Client: The target is the thioredoxin domain of bovine mitochondrial thioredoxin: TFNIQDGPDFQDRVVNSETPVVVDFHAQWCGPCKILGPRLEKVVAKQHGKVVMAKVDIDDHTDLALEYEVSAVPTVLAMKNGDVVDKFVGIKDEDQLEAFLKKLIG

The starting nanobody is: QLQLVESGGGLVQAGGSMRLSCAASGFPISDGAGWHRQAPGKQRELVAKIYGEETSYDDSVKGRFTISRDNTKNTVYLQMNSLKVEDTAVYYCAAFDEGADGYVLYWGQGTQVTVSS

In silico complex, binder last:
Amino acid sequence: TFNIQDGPDFQDRVVNSETPVVVDFHAQWCGPCKILGPRLEKVVAKQHGKVVMAKVDIDDHTDLALEYEVSAVPTVLAMKNGDVVDKFVGIKDEDQLEAFLKKLIG
Amino acid sequence: QLQLVESGGGLVQAGGSMRLSCAASGFPISDGAGWHRQAPGKQRELVAKIYGEETSYDDSVKGRFTISRDNTKNTVYLQMNSLKVEDTAVYYCAAFDEGADGYVLYWGQGTQVTVSS
């Protein structure tokens, strides 16, 4: 799990990643984000490197939120080969997150 | 209908002051609000935010800009003092409303602030 620092960082570690990436758009003031984040980290860790998790603070990276049309937090994008292939908004339980990742990984 | 309307922008000379207003309709701004700006050729950046009673500012405006909120008028303000040419940008109000899936982000249409030397 890693926090995106800037646009080039996002390009290198998410867009150009050879491994599927789940991108967690969040904000410090967002209570539901504080619940989802650790839960998603836990489920991602169970995948043994088949997917990686990136975190984007929308207050620090407004340009990325605008570019990917993120209009709510928390929002999670599933990205593969630089493309957004799936998306959800709001809190999900562990079973829902596992299903989401299974679709991404295959 | 849910919307944010900015006002107060315009032309001002360097060293001057200006106050921006952002009135929300259709939802309360009591959860969180902020001001962002986009200068020509640059990406949109956070200038100031207010959440509850906490405020924070970008380093470039600290000491010169003050964000405030009047919940009775459902309005957030940005007081800009000691304006510099570098502050020239379109200023956008953003606010969050609690929805079923989390917090929904709304943007205003933007107001132009031009600081002349």

Consultant: Every structure here, and the effect of every mutation, comes from prediction rather than measurement.

Client: Numbering sequentially along each chain, the first design has leucine in place of Asp97 and tyrosine in place of Gly102, both in the nanobody's CDR3. How does it fare?

Consultant: It is a far better predicted binder and becomes the incumbent, the design that further mutations build on. The starting nanobody has no reliable placement on the target. Now Tyr102 rests against target Val89, a strand residue, while Leu97 makes no consistent contact. The ring plausibly covers nonpolar surface that glycine cannot, and leucine may influence the loop's shape, but their contributions cannot be separated.

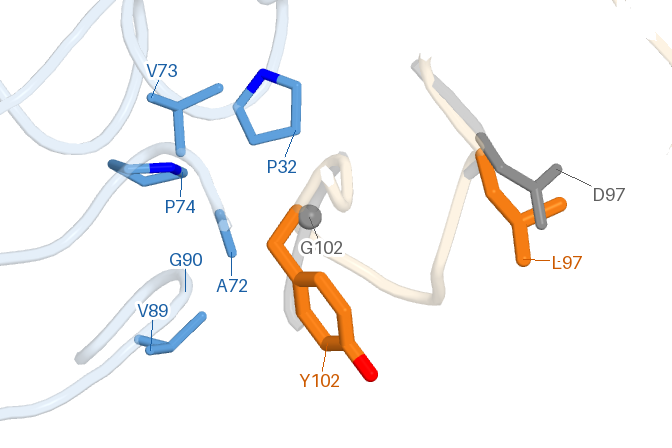
Tyrosine in place of Gly102 and leucine in place of Asp97, with target Val73, Pro74 and Val89; old side chains are gray, new ones orange and target residues blue. These views use one predicted model apiece and draw its polar contacts as dashes; some don't hold up in repeat predictions, and the text doesn't count them.

Client: What about phenylalanine in place of Tyr103, also in CDR3?

Consultant: Predicted binding is about the same, so tyrosine stays. Either ring lies against target Trp29 and Pro32, with phenylalanine also touching Cys30, and both residues form a backbone-to-backbone hydrogen bond with target Val73. The hydroxyl appears dispensable here.

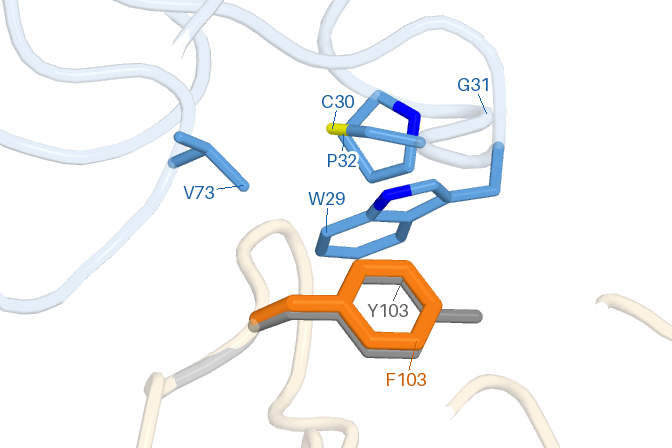
Phenylalanine in place of Tyr103, with target Trp29, Cys30, Pro32 and Val73.

Client: And threonine in place of Phe96 with proline in place of Tyr103, in the same loop?

Consultant: That pair is computed to be strongly unfavorable, and no dependable complex emerges. In the incumbent, both rings contact target Trp29. Threonine offers much less nonpolar surface, and proline restricts the backbone and lacks the amide hydrogen that pairing with target Val73 may need. Either could be responsible.

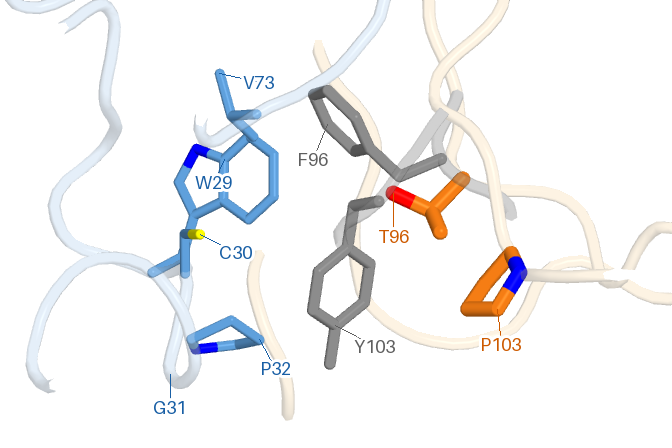
Threonine in place of Phe96 and proline in place of Tyr103, overlaid on the incumbent's pose, with target Trp29, Pro32 and Val73.

Client: In CDR2, what does valine in place of Tyr51 do?

Consultant: It is expected to enhance affinity, and this design becomes the incumbent. Both side chains touch target Trp29, so the contacts don't explain the gain. Perhaps compact valine fits more easily beside the bulky indole.

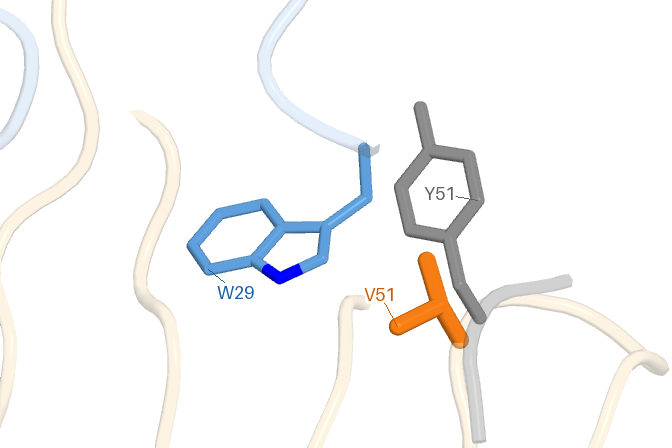
Valine in place of Tyr51, with target Trp29.

Client: Back in CDR3, how about asparagine in place of Leu105?

Consultant: The result is a far poorer predicted binder. Leucine nestles against target Trp29, Ile58 and Ser71 and shares a backbone hydrogen bond with Ser71. Asparagine keeps the bond but loses the packing. As the two are similar in size, the likely problem is a polar amide where a hydrocarbon fits better.

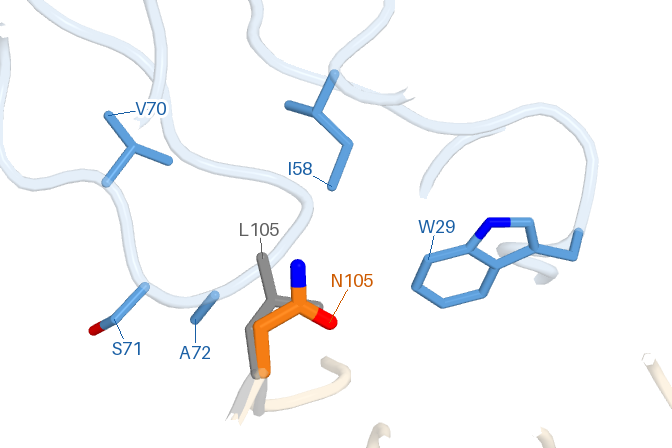
Asparagine in place of Leu105, with target Trp29, Ile58 and Ser71.

Client: Suppose there is tryptophan in place of Phe96 and leucine in place of Tyr103.

Consultant: Together they are expected to reduce affinity. Both new residues keep their predecessors' contacts, but the surroundings shift. Binder Leu105 loses target Trp29, binder Tyr102 takes over from Asp101 against target Gly90, and Asp101 bonds to target Ile91 through its backbone instead of its side chain. The loop may be seated less well, though neither mutation can be singled out.

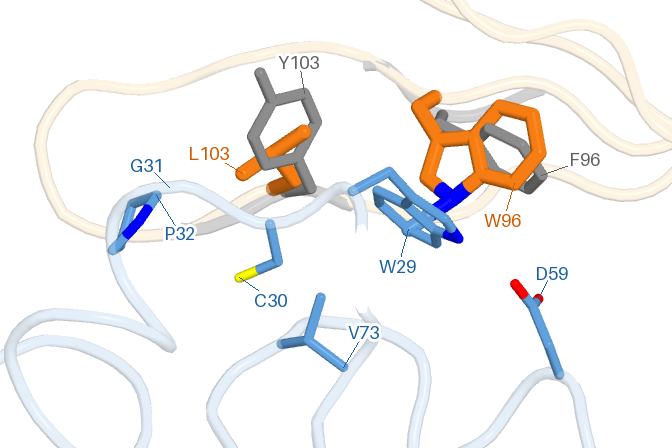
Tryptophan in place of Phe96 and leucine in place of Tyr103, with target Trp29, Pro32, Asp59 and Val73.

Client: What happens with tyrosine in place of Phe96 and aspartate in place of Leu105?

Consultant: This design is computed to be highly unfavorable, with no trustworthy binding arrangement. The original residues both present nonpolar surface to target Trp29, and leucine also reaches target Ile58. Burying a carboxylate there would probably be costly, consistent with the asparagine result, although the added hydroxyl at 96 may contribute.

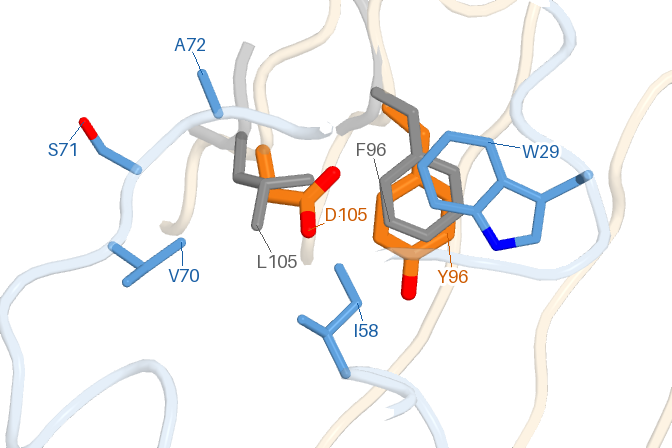
Tyrosine in place of Phe96 and aspartate in place of Leu105, overlaid on the incumbent's pose, with target Trp29, Ile58 and Ser71.

Client: And valine in place of Asp101, in CDR3, with leucine in place of Tyr103?

Consultant: A large reduction in affinity is expected. Aspartate touches target Gly90 and Ile91 and hydrogen-bonds to the Ile91 backbone. Valine still touches Ile91 but bonds through its own backbone, leaving Gly90 to binder Tyr102. Leu103 retains tyrosine's contacts. Losing polarity at 101 or the ring at 103 might matter, but these modest contact changes don't account for so large a drop.

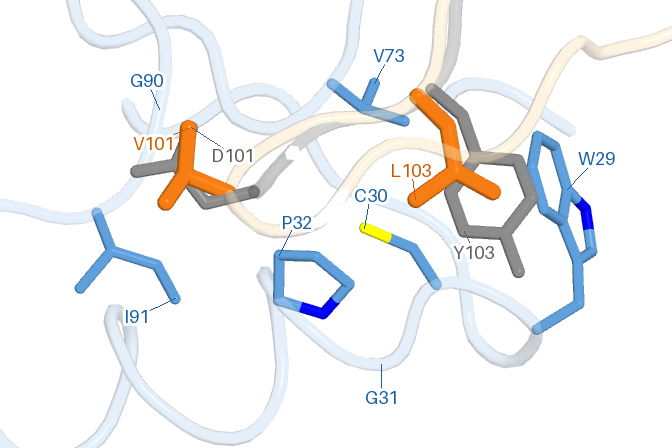
Valine in place of Asp101 and leucine in place of Tyr103, with target Trp29, Pro32, Gly90 and Ile91.

Client: What of phenylalanine in place of Lys49 in CDR2, with leucine in place of Tyr102 and asparagine in place of Tyr103?

Consultant: That makes a much poorer predicted binder, whose position on the target is uncertain. The incumbent's Lys49 touches target Trp29 and forms a salt bridge with target Asp59, which phenylalanine cannot supply. The rings facing target Val89 and the Trp29 to Pro32 stretch disappear too, so the cause could lie in several places.

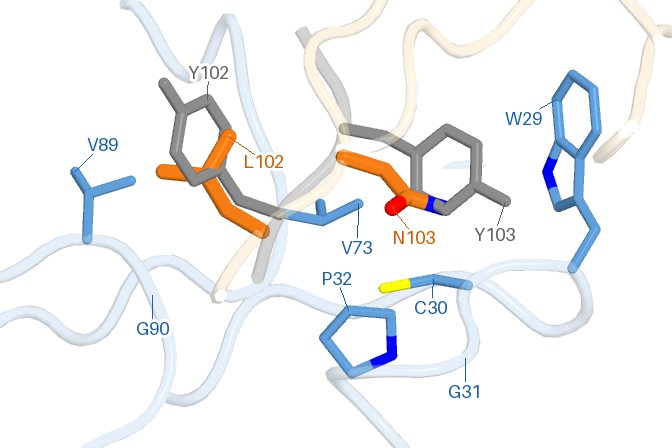
Leucine in place of Tyr102 and asparagine in place of Tyr103, with target Trp29, Pro32, Val73 and Val89.

Client: How does leucine in place of Val51 do alongside aspartate in place of Leu105?

Consultant: The combination is computed to be very unfavorable, and no credible placement remains. Both incumbent residues lean on target Trp29. Leucine at 51 preserves the nonpolar character, whereas aspartate at 105 repeats a mutation from another poor design. I suspect the charge, without being able to clear the leucine.

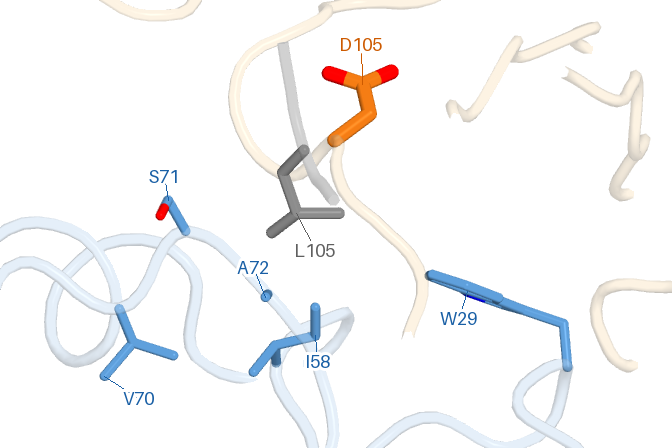
Aspartate in place of Leu105, with target Trp29, Ile58 and Ser71.

Client: What about glutamine in place of Asp101 alone?

Consultant: Expected affinity is essentially unchanged, so the incumbent stands. Glutamine keeps the packing and side-chain hydrogen bond with target Ile91 and adds a bond between backbones. Target Gly90 passes to binder Tyr102, while binder Leu105 trades target Trp29 for Ala72 and Val73. A negative charge at 101 seems unnecessary.

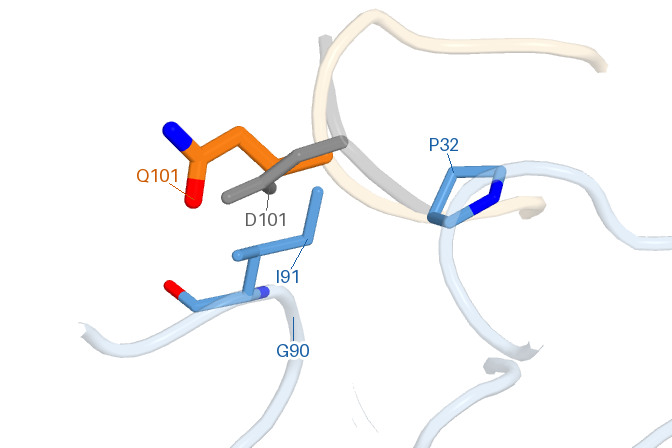
Glutamine in place of Asp101, with target Pro32, Gly90 and Ile91.

Client: Now take tyrosine in place of Gly32, in the binder's CDR1, and isoleucine in place of Leu105.

Consultant: This is a better predicted binder, and both mutations enter the incumbent. Glycine has no lasting contact, but Tyr32 lies against target Trp29 and hydrogen-bonds to its backbone. Ile105 keeps the bond and packing with target Ser71 while giving up Trp29 and Ile58, and binder Phe96 now reaches Ile58. Other residues thus seem to cover what leucine leaves, though the gain belongs to the pair.

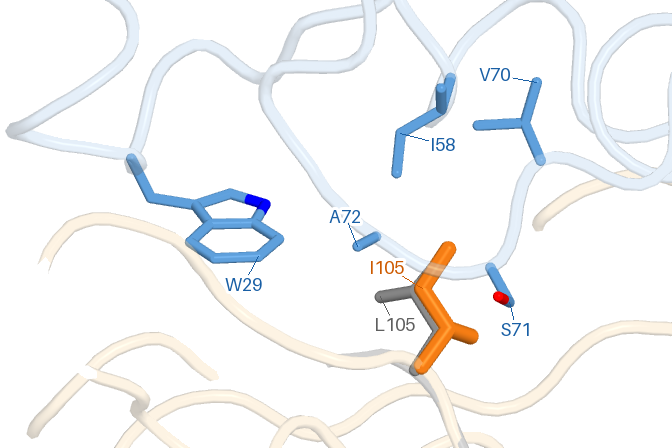
Isoleucine in place of Leu105, with target Trp29, Ile58, Ser71 and Ala72.

Client: What does methionine in place of Phe96 do?

Consultant: It is computed to be roughly neutral and is not kept. Methionine holds on to target Trp29 but loses Ile58. Meanwhile binder Tyr32 switches its hydrogen bond to target Asp59, and binder Ile105 gains target Ala72. A flexible nonpolar chain can apparently stand in for this ring.

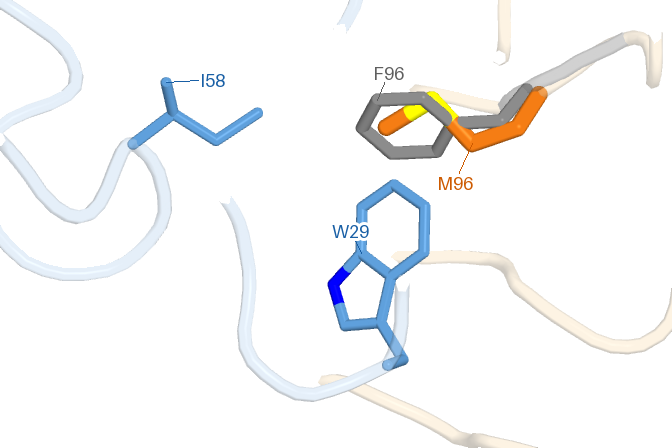
Methionine in place of Phe96, with target Trp29 and Ile58.

Client: And isoleucine in place of Tyr103?

Consultant: The design is a comparable predicted binder, so tyrosine remains. Isoleucine preserves the contacts with target Trp29, Cys30 and Pro32 and the backbone bond to Val73. Nearby contacts reshuffle, with binder Phe96 losing target Ile58 and binder Ile105 gaining target Ala72. Position 103 evidently need not be aromatic.

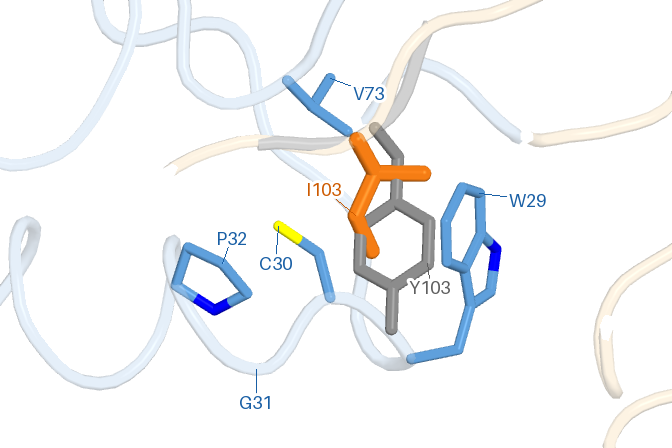
Isoleucine in place of Tyr103, with target Trp29, Cys30, Pro32 and Val73.

Client: How about proline in place of the binder's Tyr32, with tryptophan in place of Tyr103?

Consultant: Little change in affinity is expected, and the incumbent stays. Proline still touches target Trp29, without tyrosine's hydrogen bond. Trp103 keeps target Trp29, Cys30 and the Val73 bond but loses target Pro32, and binder Phe96 lets go of target Ile58. The hydrogen bond from position 32 looks optional, at least in this pairing.

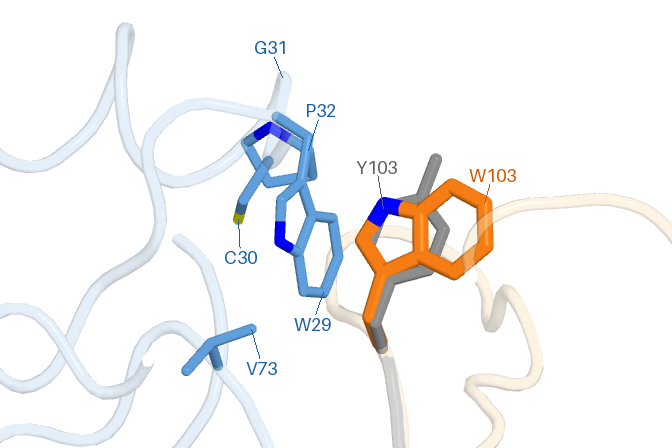
Tryptophan in place of Tyr103, with target Trp29, Cys30, Pro32 and Val73.

Client: Then leucine in place of Tyr32 with isoleucine in place of Tyr103?

Consultant: Predicted binding again holds level, and neither is adopted. Leu32 meets target Trp29 without a hydrogen bond, and Ile103 maintains tyrosine's contacts. Among other shifts, the binder's framework Gln43 gains a hydrogen bond to target Asp63. Since Ile103 alone is neutral, nonpolar contact with Trp29 may be enough at position 32.

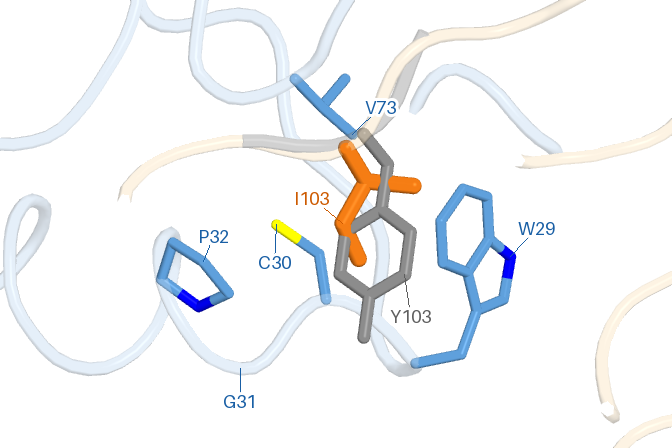
Isoleucine in place of Tyr103, with target Trp29, Gly31, Pro32 and Val73.

Client: And tryptophan in place of Tyr32 with methionine in place of Tyr103?

Consultant: These are computed to be unfavorable. Trp32 touches target Trp29 but drops the hydrogen bond, and Met103 retains the old contacts. Binder Asp101 switches to a backbone bond with target Ile91 and cedes target Gly90 to binder Tyr102. Neutral designs show similar shifts, so the contacts leave this loss unexplained. Tryptophan's bulk or methionine's flexibility could be involved.

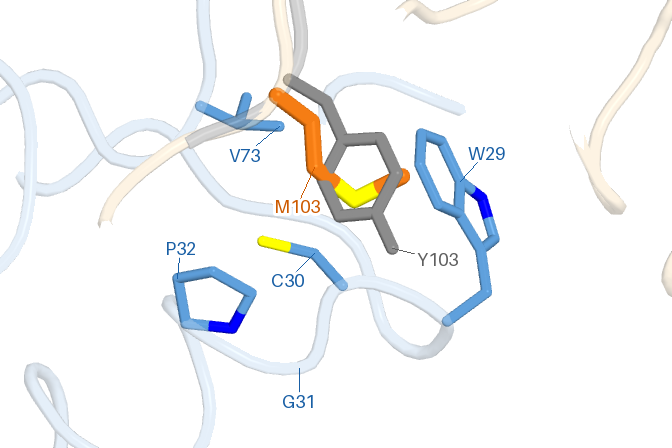
Methionine in place of Tyr103, with target Trp29, Cys30, Pro32 and Val73.

Client: What follows from tyrosine in place of Lys49 and isoleucine in place of Tyr102?

Consultant: They are expected to reduce affinity sharply. Tyr49 only grazes target Asp59, and the salt bridge is gone. Ile102 still meets target Val89, but neighboring binder Asp101 loses its contact with target Gly90 and its bond to Ile91. Binder Tyr32 redirects its hydrogen bond from Trp29 to Asp59. The missing charge pair is a plausible cause, although isoleucine may also disturb CDR3.

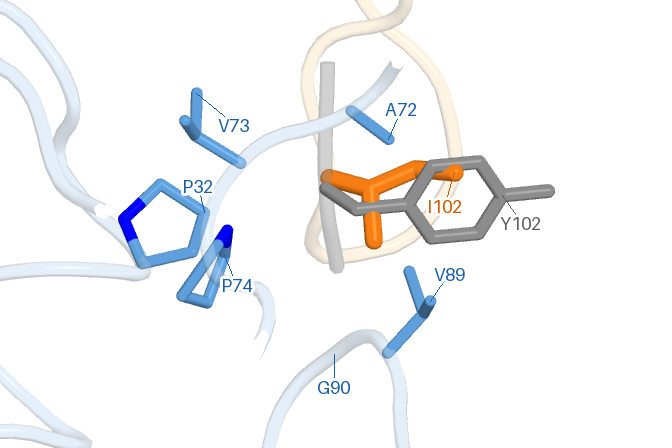
Isoleucine in place of Tyr102, with target Pro74, Val89 and Gly90.

Client: What about serine in place of Asp31 in CDR1, with proline in place of Ala100 and glutamate in place of Asp101 in CDR3?

Consultant: That design is a better predicted binder and becomes the incumbent. Binder position 31 has no persistent contact before or after. Pro100 brushes target Pro32 and Ile91, where alanine makes no regular contact. Glu101 bonds backbone to backbone with Ile91, replacing aspartate's packing and side-chain bond. Binder Phe96 also gains target Val73, Tyr102 gains target Gly90, and Tyr103 hydrogen-bonds to the backbone of target Gly31. Proline may steady the loop, but no single mutation can take the credit.

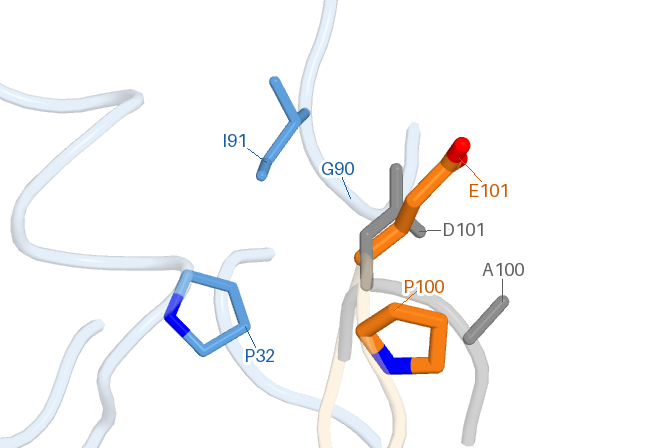
Proline in place of Ala100 and glutamate in place of Asp101, with target Pro32, Gly90 and Ile91.

Client: Which design comes out best overall?

Consultant: That one, a far better predicted binder than the start, with a confidently modelled interface. It carries Ser31, Tyr32, Val51, Leu97, Pro100, Glu101, Tyr102 and Ile105, and reads: QLQLVESGGGLVQAGGSMRLSCAASGFPISSYAGWHRQAPGKQRELVAKIVGEETSYDDSVKGRFTISRDNTKNTVYLQMNSLKVEDTAVYYCAAFLEGPEYYVIYWGQGTQVTVSS

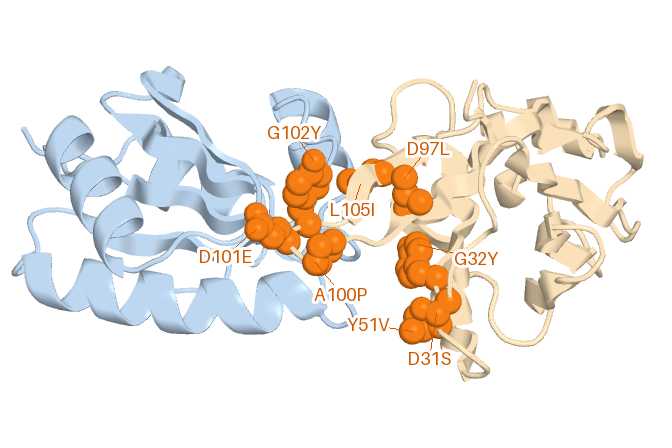
The whole final complex, with the target pale blue, the binder pale orange and side chains that differ from the start as orange spheres.

Client: So what does this target want from a binder?

Consultant: The predictions favor nonpolar surface around target Trp29, supplied by binder positions 32, 51, 96 and 103. Tyrosine suits 32, with leucine or proline tolerated in the pairings seen. Valine is preferred to tyrosine at 51, phenylalanine or methionine serves at 96, and tyrosine, phenylalanine or isoleucine at 103.

They also favor a CDR3 whose backbone bonds to target Ile91, Val73 and Ser71 through positions 101, 103 and 105. That goes with a polar side chain at 101, tyrosine at 102 against target Val89, and leucine or isoleucine at 105. Binder Lys49 is best kept opposite target Asp59. The framework's His36, Gln43, Arg44 and Trp107 meet the target helix bearing Thr62, Asp63 and Leu66, though their preferences are untested.

The clearest thing to avoid is a polar or charged residue at 105. Aromatic replacements for Lys49, aliphatic ones for Tyr102, valine at 101, and proline, asparagine, leucine or methionine at 103 also appear only in poorer predicted binders, but always alongside other mutations, so those warnings are less certain.